Designing a minibinder for an SCP domain-containing protein from Clytia hemisphaerica

The starting design is a 64-residue minibinder with two strands and three helices. It meets its target, an SCP domain-containing protein from Clytia hemisphaerica, mostly along the target's loops. All structures and binding effects here are computed, and no binder has been made or tested.

Target sequence: MGAKEWAENMLETGMRHSSQEERKNAGENLYYDAGTASVGGTPCQRASDSWYREALRYNFNTGKGSGVLHFTQMVWKSTTKVGCGVSKGQVRGMETTYVCCRYQPAGNMIGSETKNVMKLKDGMSVQDAVKEDPWKTNKRNSLHKNAKKMTKSGKRNVL

Starting binder: MIIYIEYINPEGDVDFTPVDLKDFIEKYGDMSKEEFKKEIKELSSDFNDEVFNKLLKIFLSIKQ

A model of the two together, with the target as the first chain:
């Protein structure tokens, strides 16, 4: 079951990670939004912005952070393939959008963080990187990663 | 060699985190047990005692 089909499955099951076997050991980032508050950007842009903002909590020198695993997977240097799927449907009376992205090889390997999550260059702060449109500056990473302002309505991301 | 550590994440889902054993040995192999335990508890707020115990088992197996 690919990322698109998994996103569609979540319309029925609710938001949950696929099993290690189901995703064939791929890394997996999930995102959803629901209700009238989700009005900015494409679903992939909203998901990418939400995941990338976790960089504000990441220490690039130590590889440690609180709630950063969507961000670290997105930027994981040794991950070479990403595939994303989007679904939309009514869930509990609200229009709900799910996004599922899968990453091969999986990132977030414990002990490998500083080799795979590169420091920002040329004095750029994380705050500056969060403000820019990552799609314009980082197309090499298969580019579901986009900043932009999105209204969050009860968001939860599960790794 | 990649080891996959399964655990229940804070949202209640079954998930996993991989370990590249070569990188793990390179980073942690020279630490004491006490230093290692302190280091891994600071890795991510998403990890719990299930993850830490499994990481400790890997660490101790390397020290033999």
């Amino acid at each position: 079951m690919g990322a698109k089909e998994w996103a569609e499955n979540m319309l029925e099951t609710g938001m949950r990670h696929s099993s290690q076997e189901e995703r064939k050991n791929a890394g997996e980032n999930l995102y959803y939004d629901a209700g009238t508050a989700s009005v900015g950007g494409t679903p992939c842009q909203r998901a990418s912005d939400s995941w990338y903002r976790e960089a504000l909590r990441y220490n690039f020198n130590t590889g440690k952070g609180s709630g950063v695993l969507h961000f670290t997977q997105m930027v994981w240097k040794s991950t070479t393939k990403v595939g994303c799927g989007v679904s939309k449907g009514q869930v509990r009376g609200m229009e709900t959008t799910y996004v599922c992205c899968r990453y091969q090889p999986a990132g977030n390997m414990i002990g490998s963080e500083t080799k795979n999550v590169m420091k920002l260059k040329d004095g750029m702060s994380v705050q500056d990187a969060v403000k820019e449109d990552p799609w314009k500056t980082n197309k090499r990473n298969s580019l579901h990663k986009n900043a932009k302002k999105m209204t969050k309505s009860g968001k939860r991301n599960v790794l | 060699m990649i080891i996959y550590i399964e655990y229940i994440n804070p949202e209640g889902d079954v998930d996993f985190t991989p370990v590249d054993l070569k990188d793990f040995i390179e980073k942690y192999g020279d630490m004491s047990k006490e230093e290692f335990k302190k280091e891994i508890k600071e890795l991510s707020s998403d990890f719990n005692d299930e993850v830490f115990n499994k990481l400790l088992k890997i660490f101790l197996s390397i020290k033999q």

The binder's second strand runs from the target's Arg16 and His17 to its Asn108, Met109 and Ile110. The first helix faces the target's Gly111 to Lys115, while the second helix and the loop after it follow the target's Lys64 to Leu69. Each variant is made from the best design so far, called the incumbent, and compared with it.

Problem: Is Ile2Val likely to make the binder stickier toward the target?

Solution: No, predicted binding is about unchanged. Ile2, in the first strand, only grazes the target's Met109. The smaller valine settles against that methionine, and the binder's Asp13 gains a salt bridge to the target's Arg16, but neither brings a clear benefit. The starting design remains the incumbent.

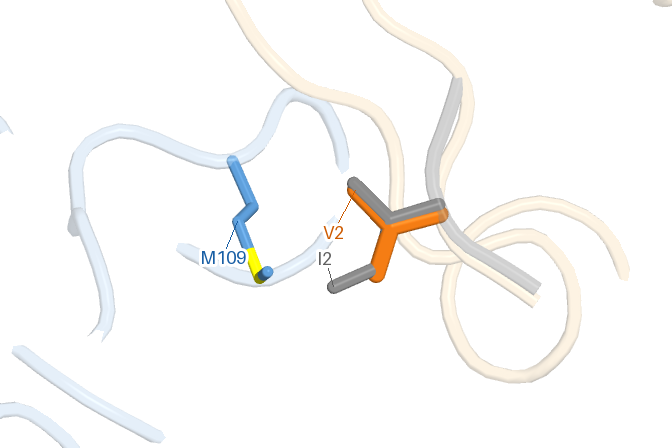
Ile2Val beside the target's Met109, with the old side chain gray, the new one orange and target residues blue. Here and below, any dashes link polar atoms that lie close in one sampled model; the text goes by what most predictions agree on, which may be fewer bonds.

Problem: How does the Tyr28Gln variant stack up against the incumbent on predicted binding?

Solution: Far behind it, and the mutation is dropped. Tyr28, in the first helix, rests against the target's Gly111. With glutamine, the binder cannot be placed reliably on the target. The aromatic ring may support the binder's own fold as well as cover the glycine.

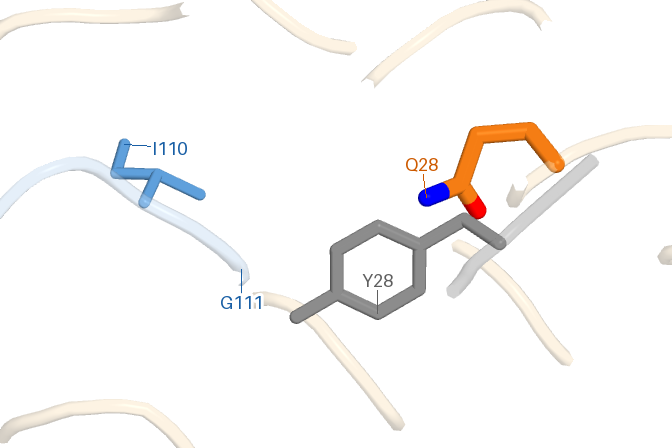
Tyr28Gln with the target's Ile110 and Gly111.

Problem: Does Val14Glu weaken or strengthen the binder's expected grip?

Solution: It strengthens it, and this variant becomes the incumbent. Val14, in the second strand, just brushes the target's His17. Glutamate also reaches toward the target's Ser18, Ser19 and Arg23, though only lightly, while the binder's Tyr4 loses contact with the target's Gln20. An acid may suit this polar, partly basic patch, but no firm new contact explains the gain.

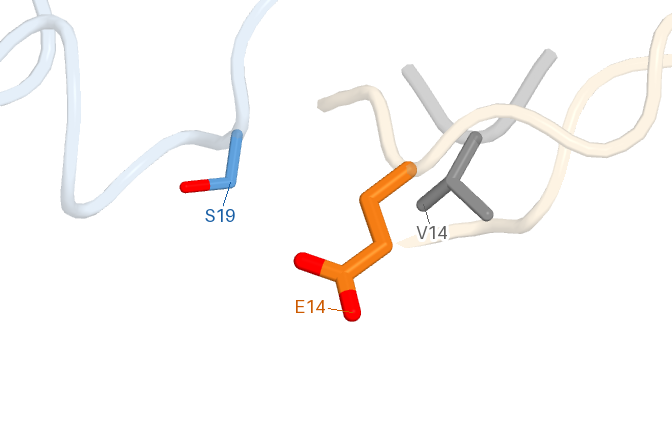
Val14Glu near the target's Ser19.

Problem: Are Glu42Met and Leu43Ile together likely to make the binder stickier?

Solution: No, predicted binding is weaker, and neither is kept. Both sit in the second helix. Methionine still lies against the target's Lys64 but cannot form the salt bridge that Glu42 makes. Leu43 contacts the target's Ile110 and shares a backbone hydrogen bond with its Gly65, whereas isoleucine loses that bond and hardly reaches Ile110. Either mutation could be responsible.

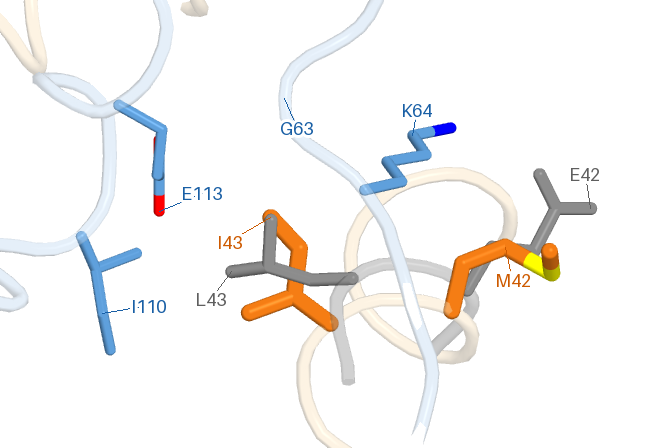
Leu43Ile and Glu42Met with the target's Gly63, Lys64, Ile110 and Glu113.

Problem: How does a variant with Tyr4Phe and Glu14Asp compare with the incumbent?

Solution: It falls behind in predicted binding and is set aside. Phenylalanine lacks the hydroxyl of Tyr4 but keeps the first strand's contact with the target's Asn25. The shorter aspartate retains only a faint touch on the target's Ser18. These small changes do not show which mutation matters.

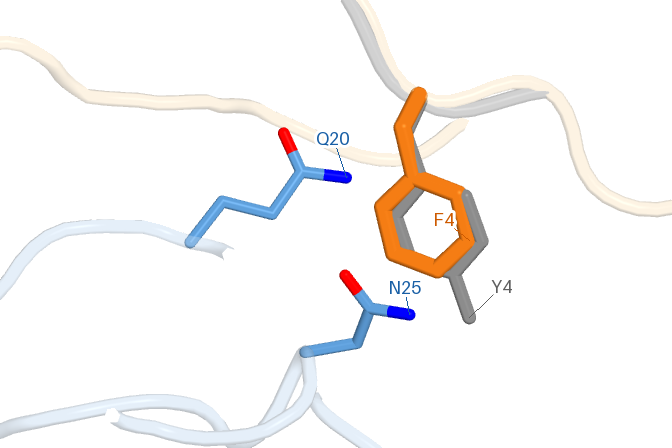
Tyr4Phe with the target's Gln20 and Asn25.

Problem: Do Gly29Lys, Glu39Asp and Phe47Tyr loosen or tighten the modelled grip?

Solution: They tighten it, and all three carry forward. Position 29, in the first helix, stays clear of the target. Asp39, in the second helix, preserves the salt bridge to the target's Lys64, and the loop residue Tyr47 lies against the target's Leu69 and Ile110 as phenylalanine does. Nearby, the binder's Ser44 gains contact with Leu69, and its Ser45 hydrogen-bonds to the backbone of the target's Gly67. The binder's Tyr28 leaves the target's Gly111. This variant alone cannot apportion the credit.

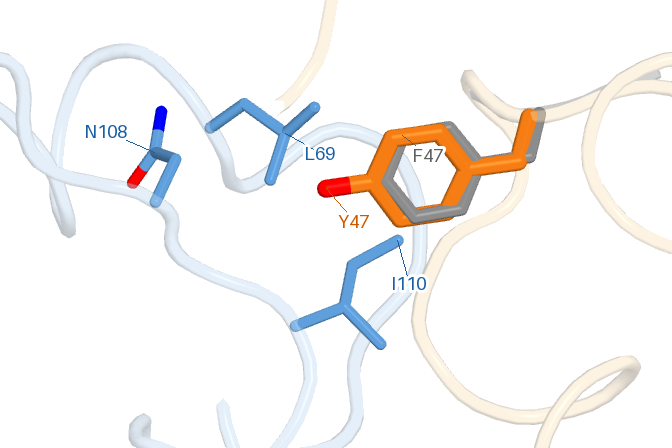
Phe47Tyr with the target's Leu69, Asn108 and Ile110.

Problem: Is the reversal Tyr47Phe likely to give a stickier binder?

Solution: No, predicted binding is much weaker, so Tyr47 stays. Phenylalanine keeps the target's Ile110 but loses its Leu69. The binder's Asp46 also leaves Leu69, and Ser45 loses its bond to the target's Gly67. New contacts from the binder's Val19 and Phe24 to Ile110 do not compensate. Since only a hydroxyl is removed, that group probably helps position the loop, although it has no evident hydrogen-bond partner on the target.

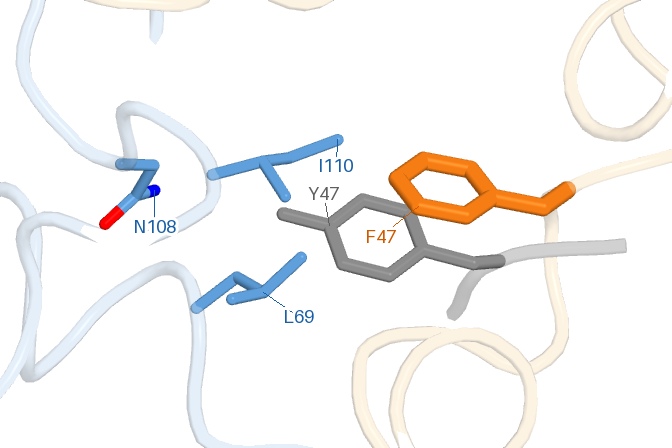
Tyr47Phe with the target's Leu69, Asn108 and Ile110.

Problem: Where does the Ser44Tyr variant stand against the incumbent on predicted binding?

Solution: Behind it, so it is discarded. Ser44, in the same loop, touches the target's Leu69. Tyrosine instead lies against the target's Ile110 and Glu113, hydrogen-bonding to Glu113 and the Gly111 backbone. Meanwhile the binder's Asp13 and Thr17 lose hydrogen bonds to the target's backbone, and its Asp39 loses the salt bridge to the target's Lys64. The bulky ring may win local contacts by shifting the rest of the binder.

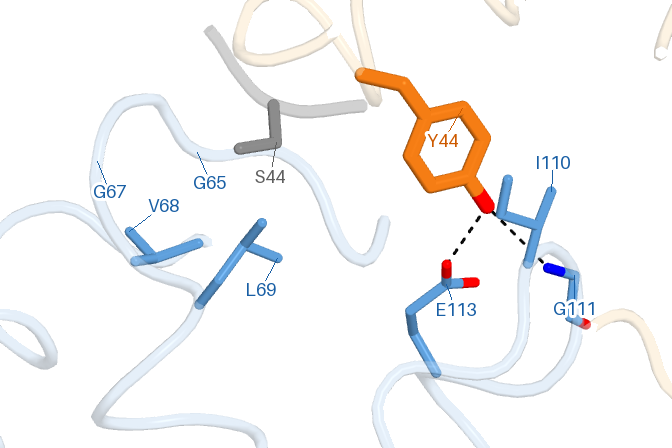
Ser44Tyr with the target's Gly65, Gly67, Val68, Leu69, Ile110, Gly111 and Glu113.

Problem: Do Phe16Gln, Pro18Leu and Asp20Leu weaken or strengthen the predicted hold?

Solution: They weaken it greatly, and all are rejected. In the incumbent's second strand, Phe16 lies against the target's Gln20, Arg23 and Asn25. Pro18 contacts the target's Asn108 and Met109 and shares a backbone hydrogen bond with its Ile110, while Asp20 is peripheral. The variant has no dependable bound arrangement. Losing the broad ring or the rigid proline could unseat the strand, but the effects cannot be separated.

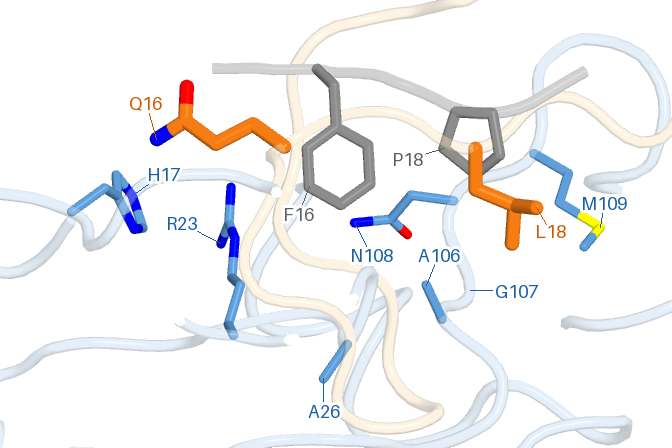
Pro18Leu and Phe16Gln, laid onto the earlier design's pose, with the target's His17, Arg23, Ala26, Ala106, Gly107, Asn108 and Met109.

Problem: Is Asp13Tyr expected to make the binder stickier?

Solution: No, predicted binding stays about the same, and the incumbent stands. Asp13, in the second strand, forms a salt bridge with the target's Arg16 and a hydrogen bond to its His17 backbone. Tyrosine gives up both but still lies against the arginine, which suggests that those polar links are replaceable.

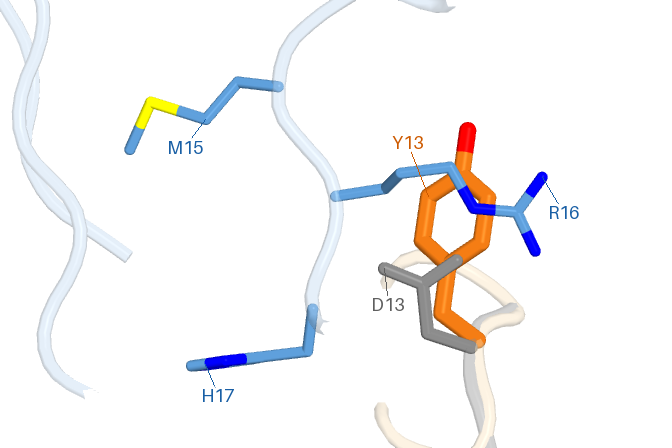
Asp13Tyr with the target's Met15, Arg16 and His17.

Problem: How does a variant with Ile8Thr and Ser44Glu stack up on modelled binding?

Solution: Ahead of the incumbent, which it replaces. Position 8, in the first strand, has no lasting target contact with either residue. Glu44 keeps serine's contact with the target's Leu69, adds one with Gly67, and hydrogen-bonds to the backbone of Gly67 and Val68. Some contacts elsewhere lapse, including the salt bridge from the binder's Asp13. A carboxylate is well suited to exposed backbone NH groups, making Glu44 a plausible contributor, though it is not tested alone.

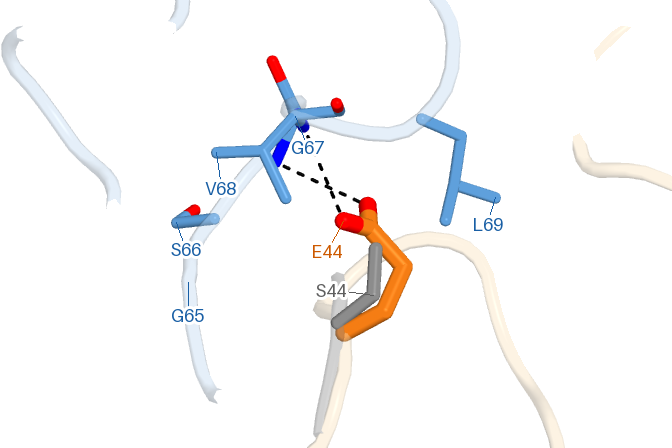
Ser44Glu with the target's Gly65, Ser66, Gly67, Val68 and Leu69.

Problem: Is the grip expected to weaken or strengthen with Glu6His, Phe16Leu and Leu55Lys?

Solution: It is expected to weaken sharply, and none is kept. Glu6, in the first strand, only skims the target's Gln20. Leucine removes the ring of Phe16 from the target's Gln20, Arg23 and Asn25, and lysine puts a charge where Leu55, in the third helix, meets the target's hydrophobic Ile110. Either could be costly, but the modelled complex is too uncertain to tell.

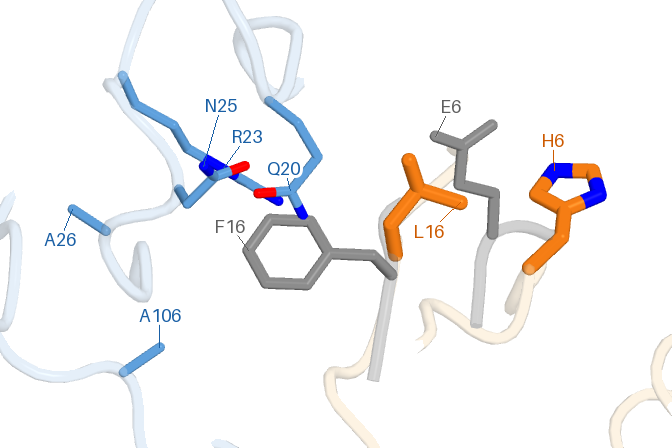
Phe16Leu and Glu6His with the target's Gln20, Arg23, Asn25, Ala26 and Ala106.

Problem: Are Asp13Leu and Ser45Leu likely to make the binder stickier?

Solution: No, predicted binding is far weaker, and both are dropped. Leu13 loses the target's Arg16 and only grazes its His17. Ser45 hydrogen-bonds to the target's Ser66 and Gly67 backbone, whereas leucine has no hydroxyl and loses hold of that loop. The binder's Thr17 and Leu43 lose hydrogen bonds too. Because position 13 tolerates tyrosine, suspicion falls more on Ser45Leu, without proof.

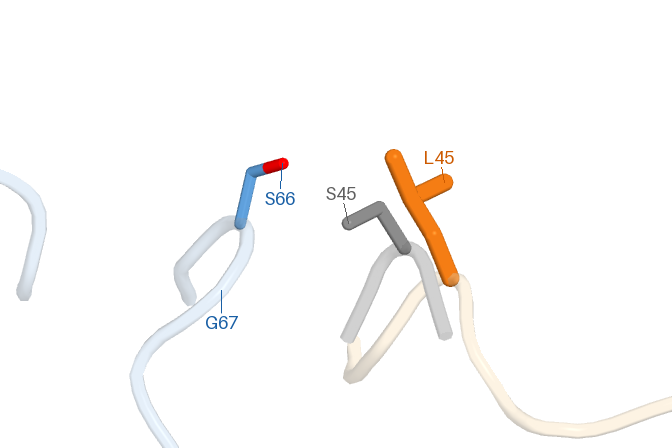
Ser45Leu with the target's Ser66 and Gly67.

Problem: How does a variant with Asp23Ala and Ser45Asn fare against the incumbent?

Solution: It trails far behind in predicted binding and is rejected. Asp23, in the first helix, hydrogen-bonds to the target's Ser112 and forms a salt bridge with its Lys115, and alanine's side chain can do neither. Asparagine is polar but may be too large for serine's place beside the target's Ser66. No trustworthy bound structure emerges, so the cause stays open.

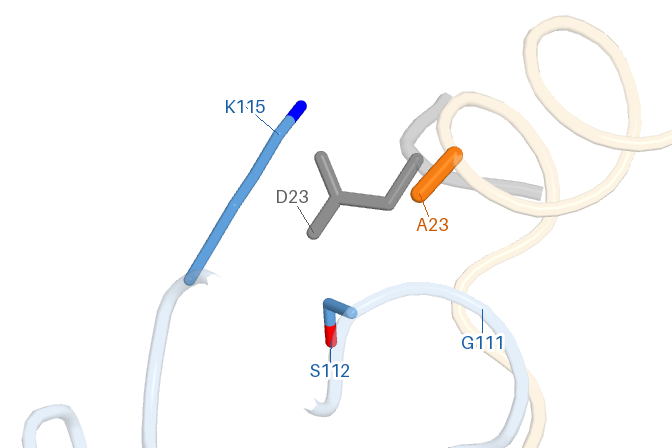
Asp23Ala with the target's Gly111, Ser112 and Lys115.

Problem: Do Glu14Asp, Glu42Trp and Glu44Met weaken or strengthen the computed grip?

Solution: Neither, it is essentially unchanged, and the incumbent stays. Asp14 just brushes the target's Ser19. Trp42 trades the salt bridge to the target's Lys64 for contact with Lys64 and Gly65, and Met44 loses glutamate's hold on the target's loop. New hydrogen bonds, from the binder's Asp39 and Asp46 to the target's Lys64 and Gly67 respectively, may offset the losses. Evidently none of these glutamates is indispensable.

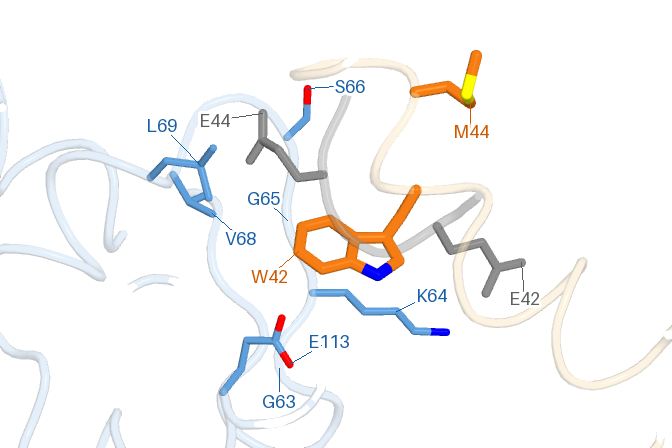
Glu42Trp and Glu44Met with the target's Gly63, Lys64, Gly65, Ser66, Val68, Leu69 and Glu113.

Problem: Are Asp23Thr, Asp39Glu and Glu44Thr likely to yield a stickier binder?

Solution: No, predicted binding is much weaker, and none is adopted. Thr23 loses the bonds to the target's Ser112 and Lys115, and the binder's Lys27 loses its salt bridge to the target's Glu113. Glu39 still pairs with the target's Lys64, while Thr44 gives up the bonds to its Gly67 and Val68. Since Glu44 can be replaced in another variant, Asp23Thr is the likelier cause, though it is not isolated.

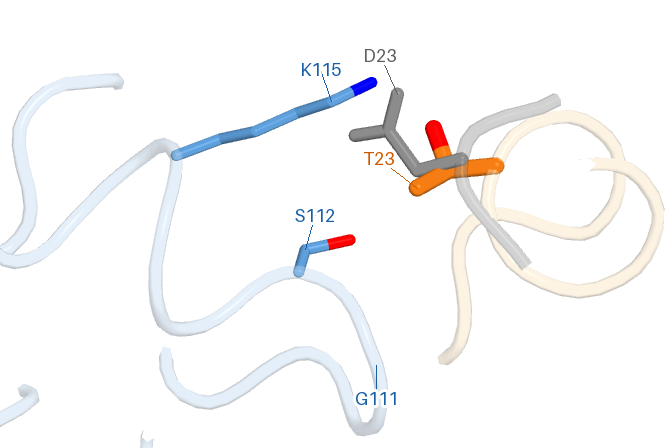
Asp23Thr with the target's Gly111, Ser112 and Lys115.

The best design overall carries Ile8Thr, Val14Glu, Gly29Lys, Glu39Asp, Ser44Glu and Phe47Tyr. It is predicted to bind far better than the start, and its interface is modelled with confidence.

Final binder: MIIYIEYTNPEGDEDFTPVDLKDFIEKYKDMSKEEFKKDIKELESDYNDEVFNKLLKIFLSIKQ

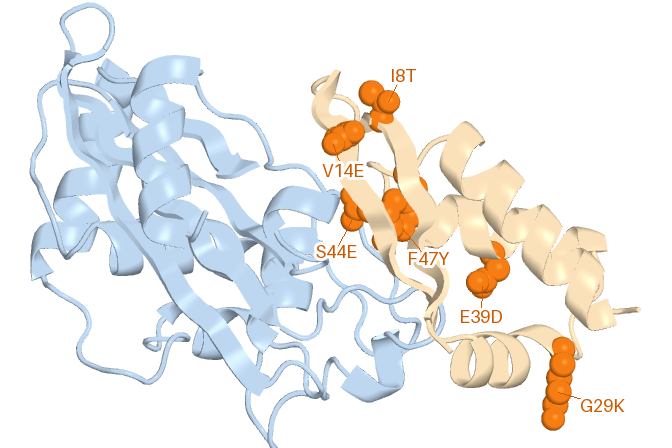
The whole final complex, with the target pale blue, the binder pale orange and side chains that differ from the start as orange spheres.

The predictions favor a binder that surrounds the target's Ile110 with Thr17, Leu43, Tyr47 and Leu55, while Pro18 pairs with its backbone. The clearest single preferences are tyrosine over phenylalanine at binder position 47, tyrosine over glutamine at 28, and glutamate over valine at 14. Evidence from combined mutations also favors an aromatic ring at 16 against the target's Gln20, Arg23 and Asn25, a small hydroxyl side chain at 45 for its Ser66 and Gly67, and aspartate at 23 for its Ser112 and Lys115.

The best design also offers acids at 15 for the target's Arg23, at 39 and 42 for its Lys64, and at 44 for its loop backbone, although 42 and 44 allow some exchange. Binder positions 2 and 13 show some tolerance too. The predictions argue against stripping the ring from 16, enlarging 45, removing the charge at 23, or placing tyrosine at 44, where new local contacts come with losses across the interface.